# Tuning a nanobody against a DUF982 protein, one swap at a time

The target is a DUF982 domain-containing protein from *Mesorhizobium*.

Target sequence: MHWFDRVSVREIATGQTRGVNSVEAAIEEMQTWPKVGPKLRAAYPVCYGVVAGEEGFTVEQARAAFVAAAKEAKVLRAE

Starting nanobody, numbered sequentially along the chain: DVQLVESGGGLVQPGGSLRLSCAASGFIDGIKQMSWFRQAPGKEREFIGAIIFKVGTAYYAVSEKGRFTISRDNSKNTLYLQMNSLRPEDTAVYYCAASKRIIVYLKSPDYPYWGQGTLVTVSS

The two are predicted to dock like this:
Amino acid sequence: MHWFDRVSVREIATGQTRGVNSVEAAIEEMQTWPKVGPKLRAAYPVCYGVVAGEEGFTVEQARAAFVAAAKEAKVLRAE
Amino acid sequence: DVQLVESGGGLVQPGGSLRLSCAASGFIDGIKQMSWFRQAPGKEREFIGAIIFKVGTAYYAVSEKGRFTISRDNSKNTLYLQMNSLRPEDTAVYYCAASKRIIVYLKSPDYPYWGQGTLVTVSS
């Protein structure tokens, strides 16, 4: 698991706040979002690069890409 | 409930090119990603690359970067693998795989649907 500091999002199915703490969980959560914008599209290669252990990809880059995608999807929540 | 059929394999000389096809049929609604794998004699099945349908982007194994391109047709029923600058080491059975769920670990062979494979032989 590629852990990062929690990002809180609104879970689409329940409307409840979900804490996302890993790149693996971020990939799964992004799949639930109905609209595809440029930030969501950009987050997938970063997240998969981290999970694959590729040079040039960091967990912090994946977290930042996930946050940007969550803002775009209007699901990002404050802690 | 998904059938995958690979085609386009054959004998090719080193430096040559081939395009493989994977035709998907059956209950194909809800497929979220498709992938290419290969298996050389005596080796484990090796990940080549995947397409994530939601975003339309392909992800490739680092070792295959620059020589292979994954694409799909507008109907989304056929996945392609364009292979250029082929080497004898590329000799393998090439497999198409599909999933109705996101596969987080793309290199994992844990796909529910597989084709029968198509043989590619690279030899002078």
């Amino acid at each position: 698991m590629h852990w990062f500091d929690r990002v809180s999002v609104r879970e689409i199915a329940t409307g409840q706040t979900r804490g996302v703490n890993s790149v693996e969980a971020a990939i799964e959560e992004m799949q639930t979002w109905p609209k595809v914008g440029p930030k969501l599209r950009a987050a997938y290669p970063v997240c998969y690069g981290v999970v694959a252990g590729e040079e040039g990809f960091t967990v912090e880059q994946a977290r930042a890409a996930f946050v940007a995608a969550a803002k775009e999807a209007k699901v990002l929540r404050a802690e | 409930d998904v059938q995958l059929v690979e085609s386009g394999g054959g004998l090719v000389q080193p430096g040559g090119s081939l395009r493989l096809s994977c035709a998907a049929s059956g209950f194909i609604d809800g497929i979220k990603q498709m992938s290419w794998f290969r298996q050389a004699p005596g080796k484990e099945r090796e990940f080549i690359g995947a397409i994530i349908f939601k975003v339309g982007t392909a992800y490739y194994a680092v070792s295959e970067k620059g020589r292979f391109t994954i694409s799909r047709d507008n109907s989304k029923n056929t996945l392609y693998l364009q292979m250029n600058s082929l080497r004898p080491e590329d000799t393998a059975v090439y497999y198409c795989a599909a999933s109705k769920r996101i596969i987080v670990y793309l290199k994992s062979p844990d796909y529910p649907y597989w084709g029968q494979g198509t043989l590619v032989t690279v030899s002078s």

All structures here, and all verdicts on whether a swap strengthens, weakens or maintains binding, are computed rather than measured.

## Step 1: Lys54Arg

Does the binder's CDR2 loop do better with a larger positive side chain?

Result: Lys54Arg comes out behind in the prediction.

Lysine hydrogen-bonds to the backbone of target Gln31 and Trp33. Arginine bonds to the backbone of Met30 and Trp33 instead, while still resting against Gln31 and Val36. Lysine's compact tip may suit this backbone better than arginine's broad, flat one.

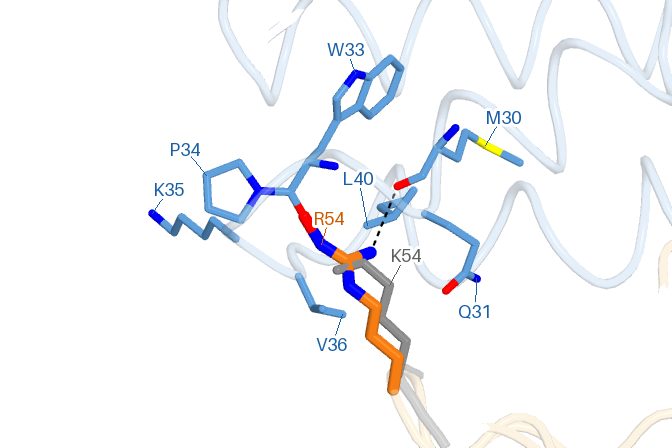
Lys54Arg, with the old side chain in gray, the new one in orange, and target residues including Met30, Gln31 and Trp33 in blue. Here and below, any dashes link polar atoms that lie close in one sampled model; the text follows the consensus of the predictions, so the two can differ.

## Step 2: Ile102Pro

What happens when proline stiffens CDR3 at position 102?

Result: The modelled interface deteriorates with Ile102Pro.

Both residues touch target Gln31, but with proline present, binder Lys54 loses its hydrogen bond to that residue's backbone. The rigid ring may change how the loops settle around Gln31.

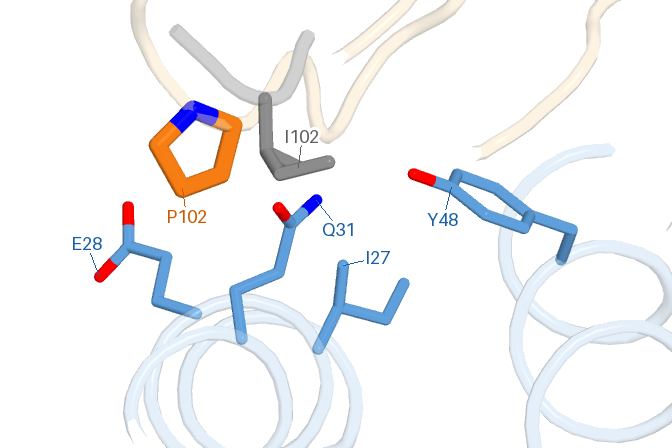
Ile102Pro beside target Ile27, Glu28 and Gln31.

## Step 3: Val104Pro

How does proline fare further along CDR3?

Result: Val104Pro is a far poorer predicted binder.

Valine lies against Glu24, Ile27 and Glu28 on a target helix. The proline variant cannot be placed reliably on the target, so there are no new contacts to compare. Proline restricts the backbone and removes its amide hydrogen, either of which could disturb the loop.

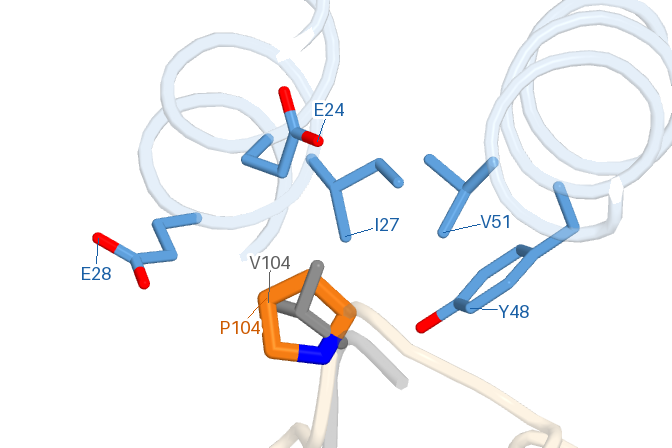
Val104Pro with target Glu24, Ile27 and Glu28.

## Step 4: Gly56Asp

What if a flexible CDR2 glycine becomes a negatively charged aspartate?

Result: The modelled interface improves greatly, and Gly56Asp is carried forward in the best design so far.

Neither residue makes lasting contact with the target, and the gains appear elsewhere. Binder Val55 now reaches target Val36, and Lys65 in the binder's framework forms a salt bridge with target Glu54. Aspartate allows fewer backbone shapes than glycine, so it may hold CDR2 in a form that positions other residues well.

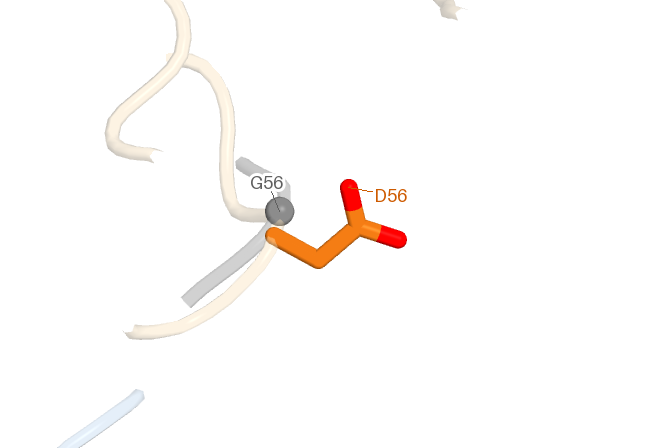
Gly56Asp, with no target residue near enough to be drawn.

## Step 5: Lys54Arg

With Asp56 in the binder, how does arginine do at position 54?

Result: Lys54Arg falls far behind the best design so far in the prediction.

Lysine here fits against target Gln31, Val36 and Leu40. Arginine retains only Val36 among these, and again trades the backbone bond to Gln31 for one to Met30. Binder Ile102 and Val104 also lose packing, suggesting that a mismatch in CDR2 can unsettle CDR3.

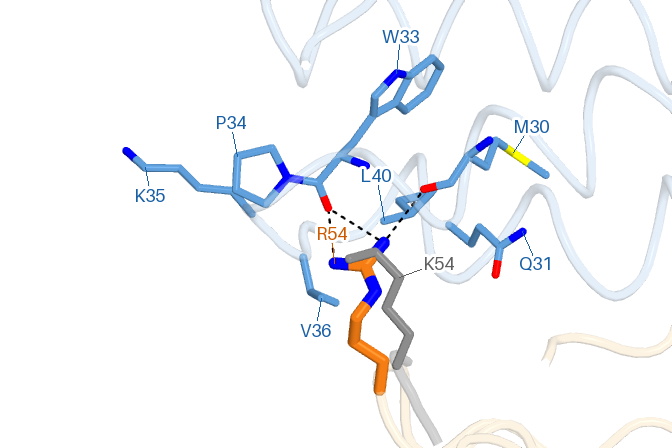
Lys54Arg among target Met30, Gln31, Trp33, Val36 and Leu40.

## Step 6: Tyr59Gln

Can glutamine, polar but without a ring, stand in for this CDR2 tyrosine?

Result: Tyr59Gln makes a poorer predicted binder.

Tyrosine lies against target Tyr48 and Gly49 and hydrogen-bonds to target Glu54. Glutamine touches Pro45 and Tyr48 but makes no such bond. It can form hydrogen bonds in principle, so what it lacks is probably the reach and flat surface of the ring.

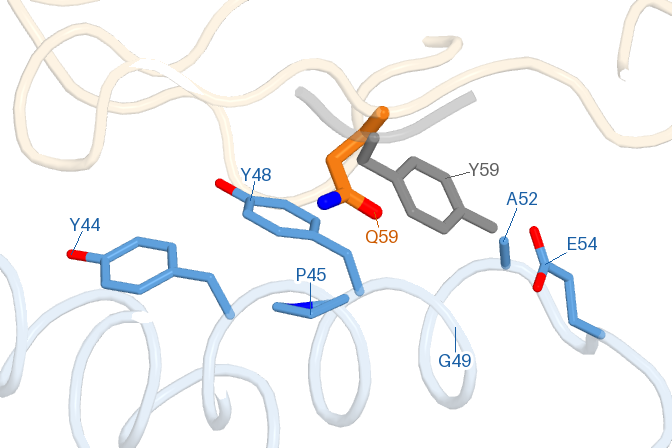
Tyr59Gln near target Pro45, Tyr48, Gly49 and Glu54.

## Step 7: Val55Ala

What does trimming the binder's Val55 to alanine do?

Result: With Val55Ala, the modelled interface deteriorates sharply.

This CDR2 valine nestles among target Val36, Leu40, Arg41 and Tyr44. Alanine reaches only Arg41 and Tyr44, likely leaving a hydrophobic patch underfilled. Further away, the binder's Lys65 salt bridge disappears, along with some Ile102 packing.

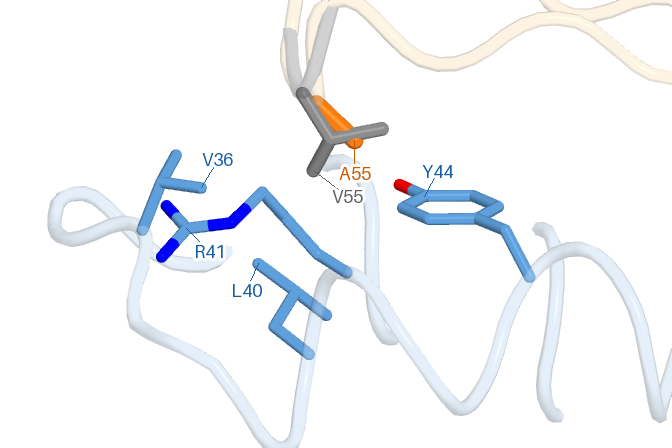
Val55Ala with target Val36, Leu40, Arg41 and Tyr44.

## Step 8: Ile103Pro

Does CDR3 position 103 suit a proline?

Result: The prediction puts Ile103Pro behind.

Isoleucine's backbone hydrogen-bonds to target Tyr48, and proline preserves that link. Elsewhere the picture is mixed: the binder gains hydrogen bonds to target Met30 and Gln31, but loses its Lys65 salt bridge and some packing on target Ile27 and Gln31. No single contact clearly explains the outcome.

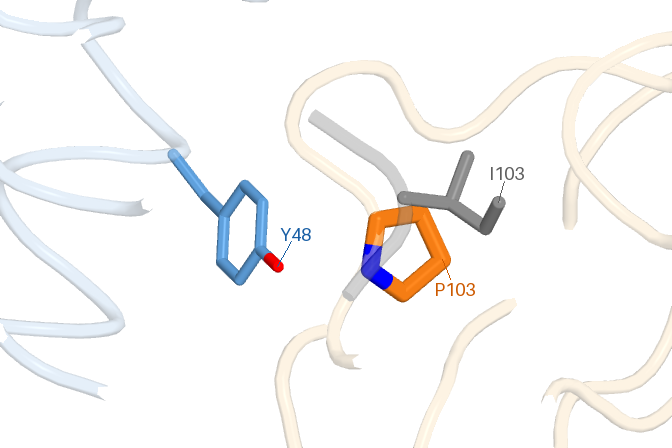
Ile103Pro next to target Tyr48.

## Step 9: Val104Pro

Is proline at 104 received differently now that the binder carries Asp56?

Result: Val104Pro is again a much poorer predicted binder.

Proline keeps valine's contacts with target Glu24, Ile27 and Glu28 but misses Val51. Over in CDR2, binder Val55 gives up its packing on target Val36, Leu40 and Arg41, while gaining a backbone hydrogen bond to Arg41. The swap seems to shift how the whole nanobody sits.

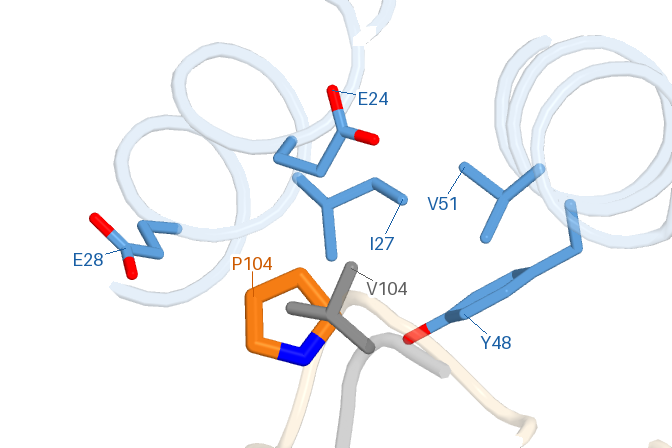
Val104Pro alongside target Glu24, Ile27, Glu28 and Val51.

## Step 10: Ile102Val

What if the binder's Ile102 is shortened by one carbon?

Result: Ile102Val comes out behind in the prediction.

In the best design so far, isoleucine spans target Ile27, Glu28 and Gln31, whereas valine touches only Gln31. Both side chains branch next to the backbone, so the loss probably comes from valine's shorter reach along the helix.

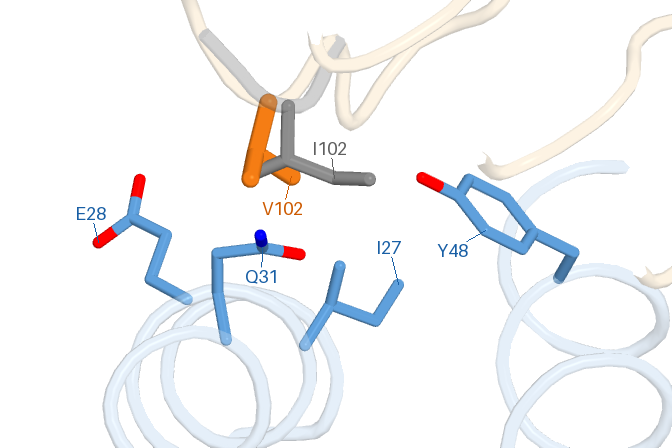
Ile102Val with target Ile27, Glu28 and Gln31.

## Step 11: Tyr59Ser

Could serine supply the hydroxyl group at binder position 59?

Result: The modelled interface deteriorates greatly with Tyr59Ser.

Serine only grazes target Pro45 and Tyr48, losing tyrosine's packing on Gly49 and its hydrogen bond to Glu54. The salt bridge from binder Lys65 to that glutamate goes too. Together with the glutamine result, this suggests that a polar group here needs the ring to carry it into place.

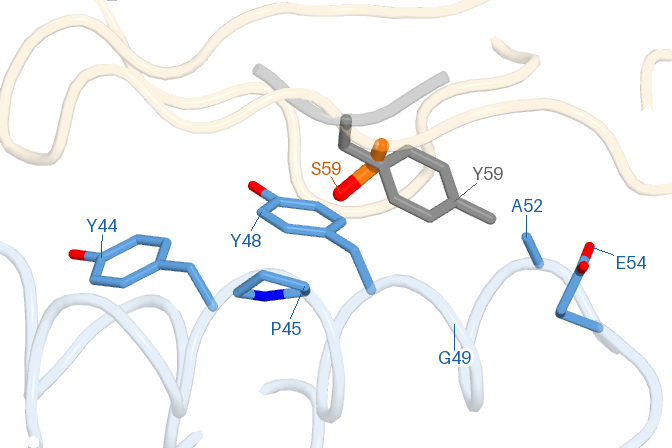
Tyr59Ser near target Pro45, Tyr48, Gly49 and Glu54.

## Step 12: Lys54Ala

How does a small, neutral residue do at binder position 54?

Result: Lys54Ala lands far behind in the prediction.

Alanine merely brushes target Val36. Gone are lysine's bonds to the backbone of Gln31 and Trp33 and its packing against Gln31 and Leu40. Where a helix gives way to a loop, as the target's does here, carbonyl oxygens are often free to accept hydrogen bonds. Lysine probably exploits them, which a methyl group cannot do.

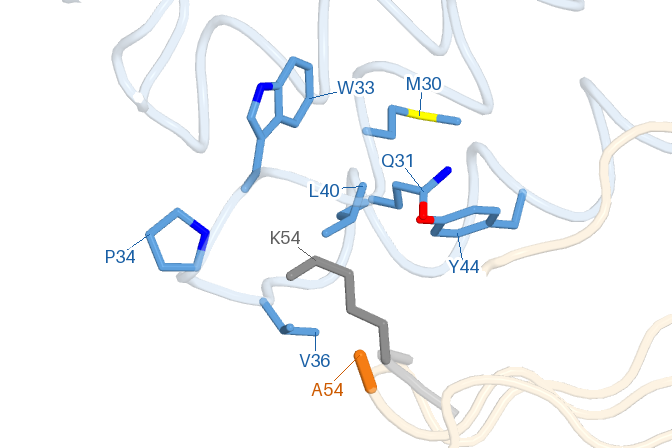
Lys54Ala with target Gln31, Trp33, Val36 and Leu40.

## Step 13: Val104Tyr

What does a large aromatic side chain bring to CDR3 position 104?

Result: Val104Tyr yields a far poorer predicted binder.

Tyrosine still touches target Glu24, Ile27 and Glu28 and adds a hydrogen bond to Glu28, but it loses Val51. Meanwhile, binder Tyr59 and Lys65 both lose their polar links to target Glu54. The extra bulk may push the nanobody out of position, costing more than the new bond returns.

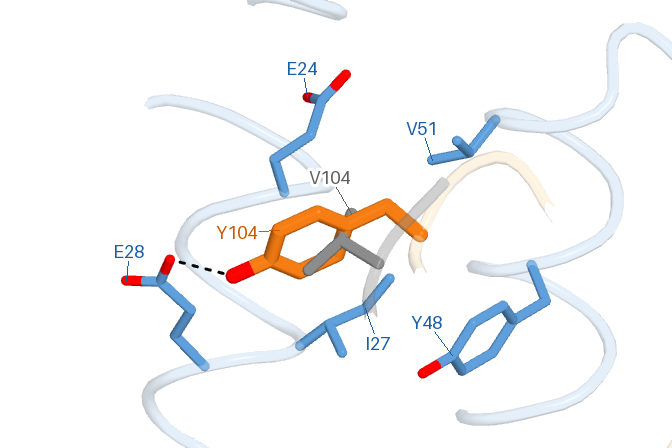
Val104Tyr beside target Glu24, Ile27, Glu28 and Val51.

## Step 14: Val55Leu

Would binder position 55 benefit from a longer hydrophobic side chain?

Result: Val55Leu makes the modelled interface deteriorate steeply.

Despite being larger, leucine packs only against target Tyr44, giving up valine's fit with Val36, Leu40 and Arg41, although its backbone bonds to Arg41. The binder's Lys65 salt bridge is also lost. With alanine far behind as well, this patch appears to select for valine's size and shape.

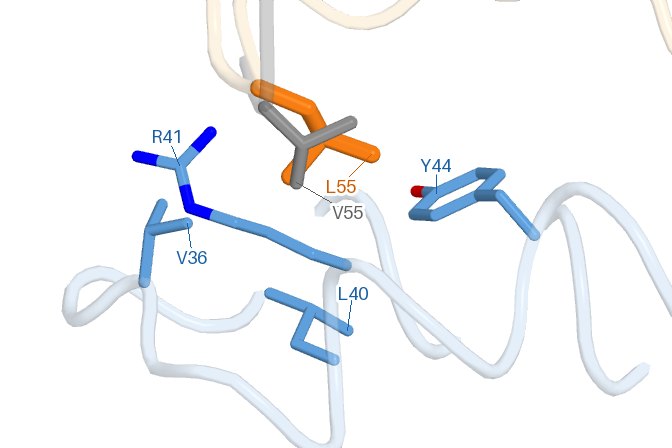
Val55Leu among target Val36, Leu40, Arg41 and Tyr44.

## Step 15: Ile102Leu

What happens if binder residue 102 keeps its size but branches differently?

Result: Ile102Leu comes out far behind in the prediction.

Leucine holds on to target Ile27 and Gln31 but not Glu28, and binder Lys65 loses its salt bridge. The local change looks small for so large a drop. Moving the branch away from the backbone may alter how the loop meets the helix.

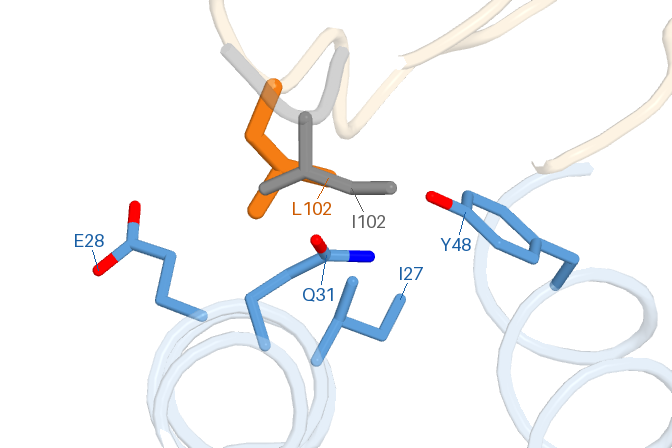
Ile102Leu next to target Ile27, Glu28 and Gln31.

## Step 16: Ile102Ala

And if the same side chain is cut back to a methyl group?

Result: Ile102Ala is a much poorer predicted binder.

Alanine touches target Gln31 and gains a backbone hydrogen bond to it, but no longer reaches Ile27 or Glu28. Binder Val55 also slips off target Val36 and Leu40. Since proline, valine and leucine trail isoleucine too, both length and branching seem to matter.

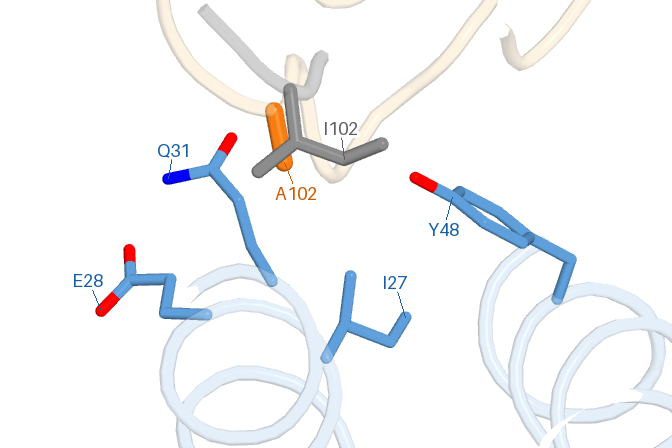
Ile102Ala near target Ile27, Glu28 and Gln31.

## Step 17: Tyr105Phe

What is the effect of removing the hydroxyl from this CDR3 tyrosine?

Result: The modelled interface deteriorates with Tyr105Phe.

Either ring rests against target Glu24 and Val51, but only tyrosine can hydrogen-bond to Glu24. That bond is the likeliest cause of the difference, though binder Ile102 also loses touch with target Ile27.

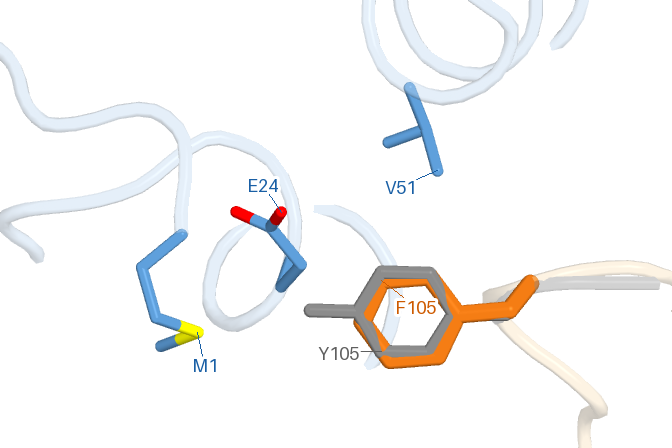
Tyr105Phe with target Met1, Glu24 and Val51.

## Step 18: Gln33Leu

How does the binder respond when a polar CDR1 residue turns hydrophobic?

Result: Gln33Leu comes out ahead in the prediction and joins Gly56Asp in the best design so far.

Glutamine only skims target Tyr48, and leucine has no persistent target contact. Binder Tyr59 gains packing on target Pro45, while binder Ile102 loses target Ile27. Leucine may help the nanobody's loops settle against one another, but these contacts do not establish a cause.

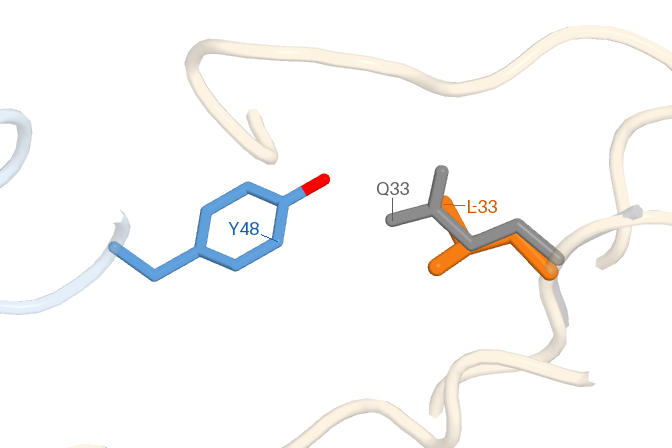
Gln33Leu near target Tyr48.

## Step 19: Lys54Arg

Does arginine suit position 54 in a binder carrying Gln33Leu + Gly56Asp?

Result: Lys54Arg gives a far poorer predicted binder, so lysine stays.

Lysine now lies against target Met30 and Gln31 and bonds to the backbone of Gln31 and Trp33. Arginine keeps only the Trp33 bond and leans on Val36 instead. It has lost the Gln31 bond in every setting tried, which suggests that positive charge is not enough without the matching geometry.

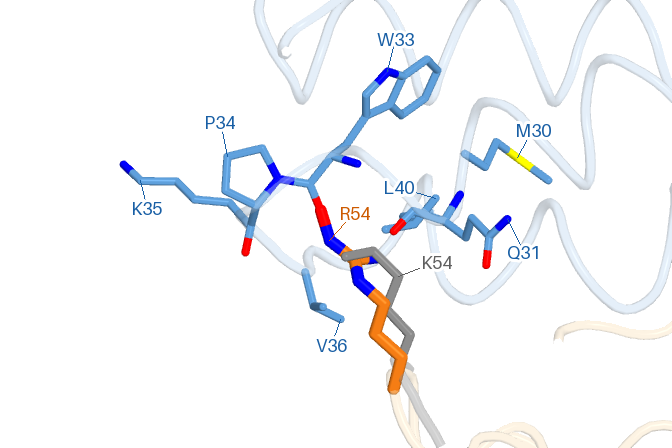
Lys54Arg beside target Met30, Gln31, Trp33 and Val36.

## The overall best: Gln33Leu + Gly56Asp

Final sequence: DVQLVESGGGLVQPGGSLRLSCAASGFIDGIKLMSWFRQAPGKEREFIGAIIFKVDTAYYAVSEKGRFTISRDNSKNTLYLQMNSLRPEDTAVYYCAASKRIIVYLKSPDYPYWGQGTLVTVSS

This design is a far better predicted binder than the starting nanobody, and its interface is modelled with confidence. Neither retained swap makes steady contact with the target, so both probably act indirectly.

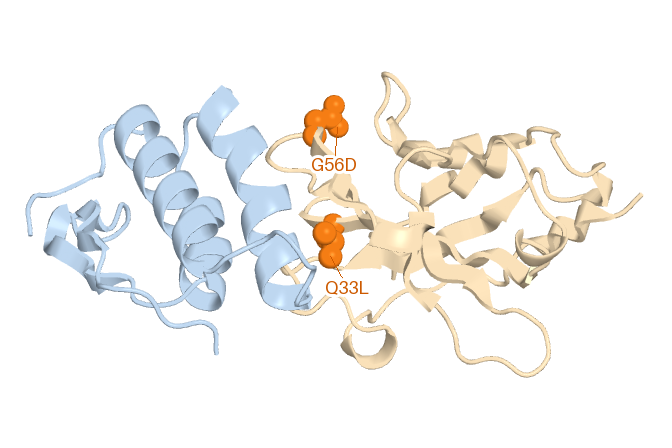
The final complex, with the target in pale blue, the binder in pale orange, and the binder's Leu33 and Asp56 side chains as orange spheres.

## What this target wants from a binder

In CDR2, the predictions favor lysine at 54 to bond with the backbone of target Gln31 and Trp33, and a compact valine at 55 to fit among target Val36, Leu40, Arg41 and Tyr44. At 59 they favor tyrosine, whose ring lies against target Tyr48 while its hydroxyl reaches Glu54. Binder Ile52 adds packing on target Tyr44 and Tyr48, and framework Val62 and Lys65 engage target Glu54, although these positions were never varied.

In CDR3, the preference is for isoleucine at 102 beside target Gln31, valine at 104 against target Glu24, Ile27, Glu28 and Val51, and tyrosine at 105 to hydrogen-bond with target Glu24. The backbone of binder Ile103 links to target Tyr48. Away from direct contact, the binder does better with leucine at 33 and especially aspartate at 56.

The predictions argue against proline at 102 to 104, smaller side chains at 54, 55, 59 or 102, and a bulky ring at 104. They also disfavor swaps that look conservative, namely Lys54Arg, Val55Leu, Ile102Leu and Tyr105Phe, because this surface appears to reward exact shape and well-placed hydrogen bonds.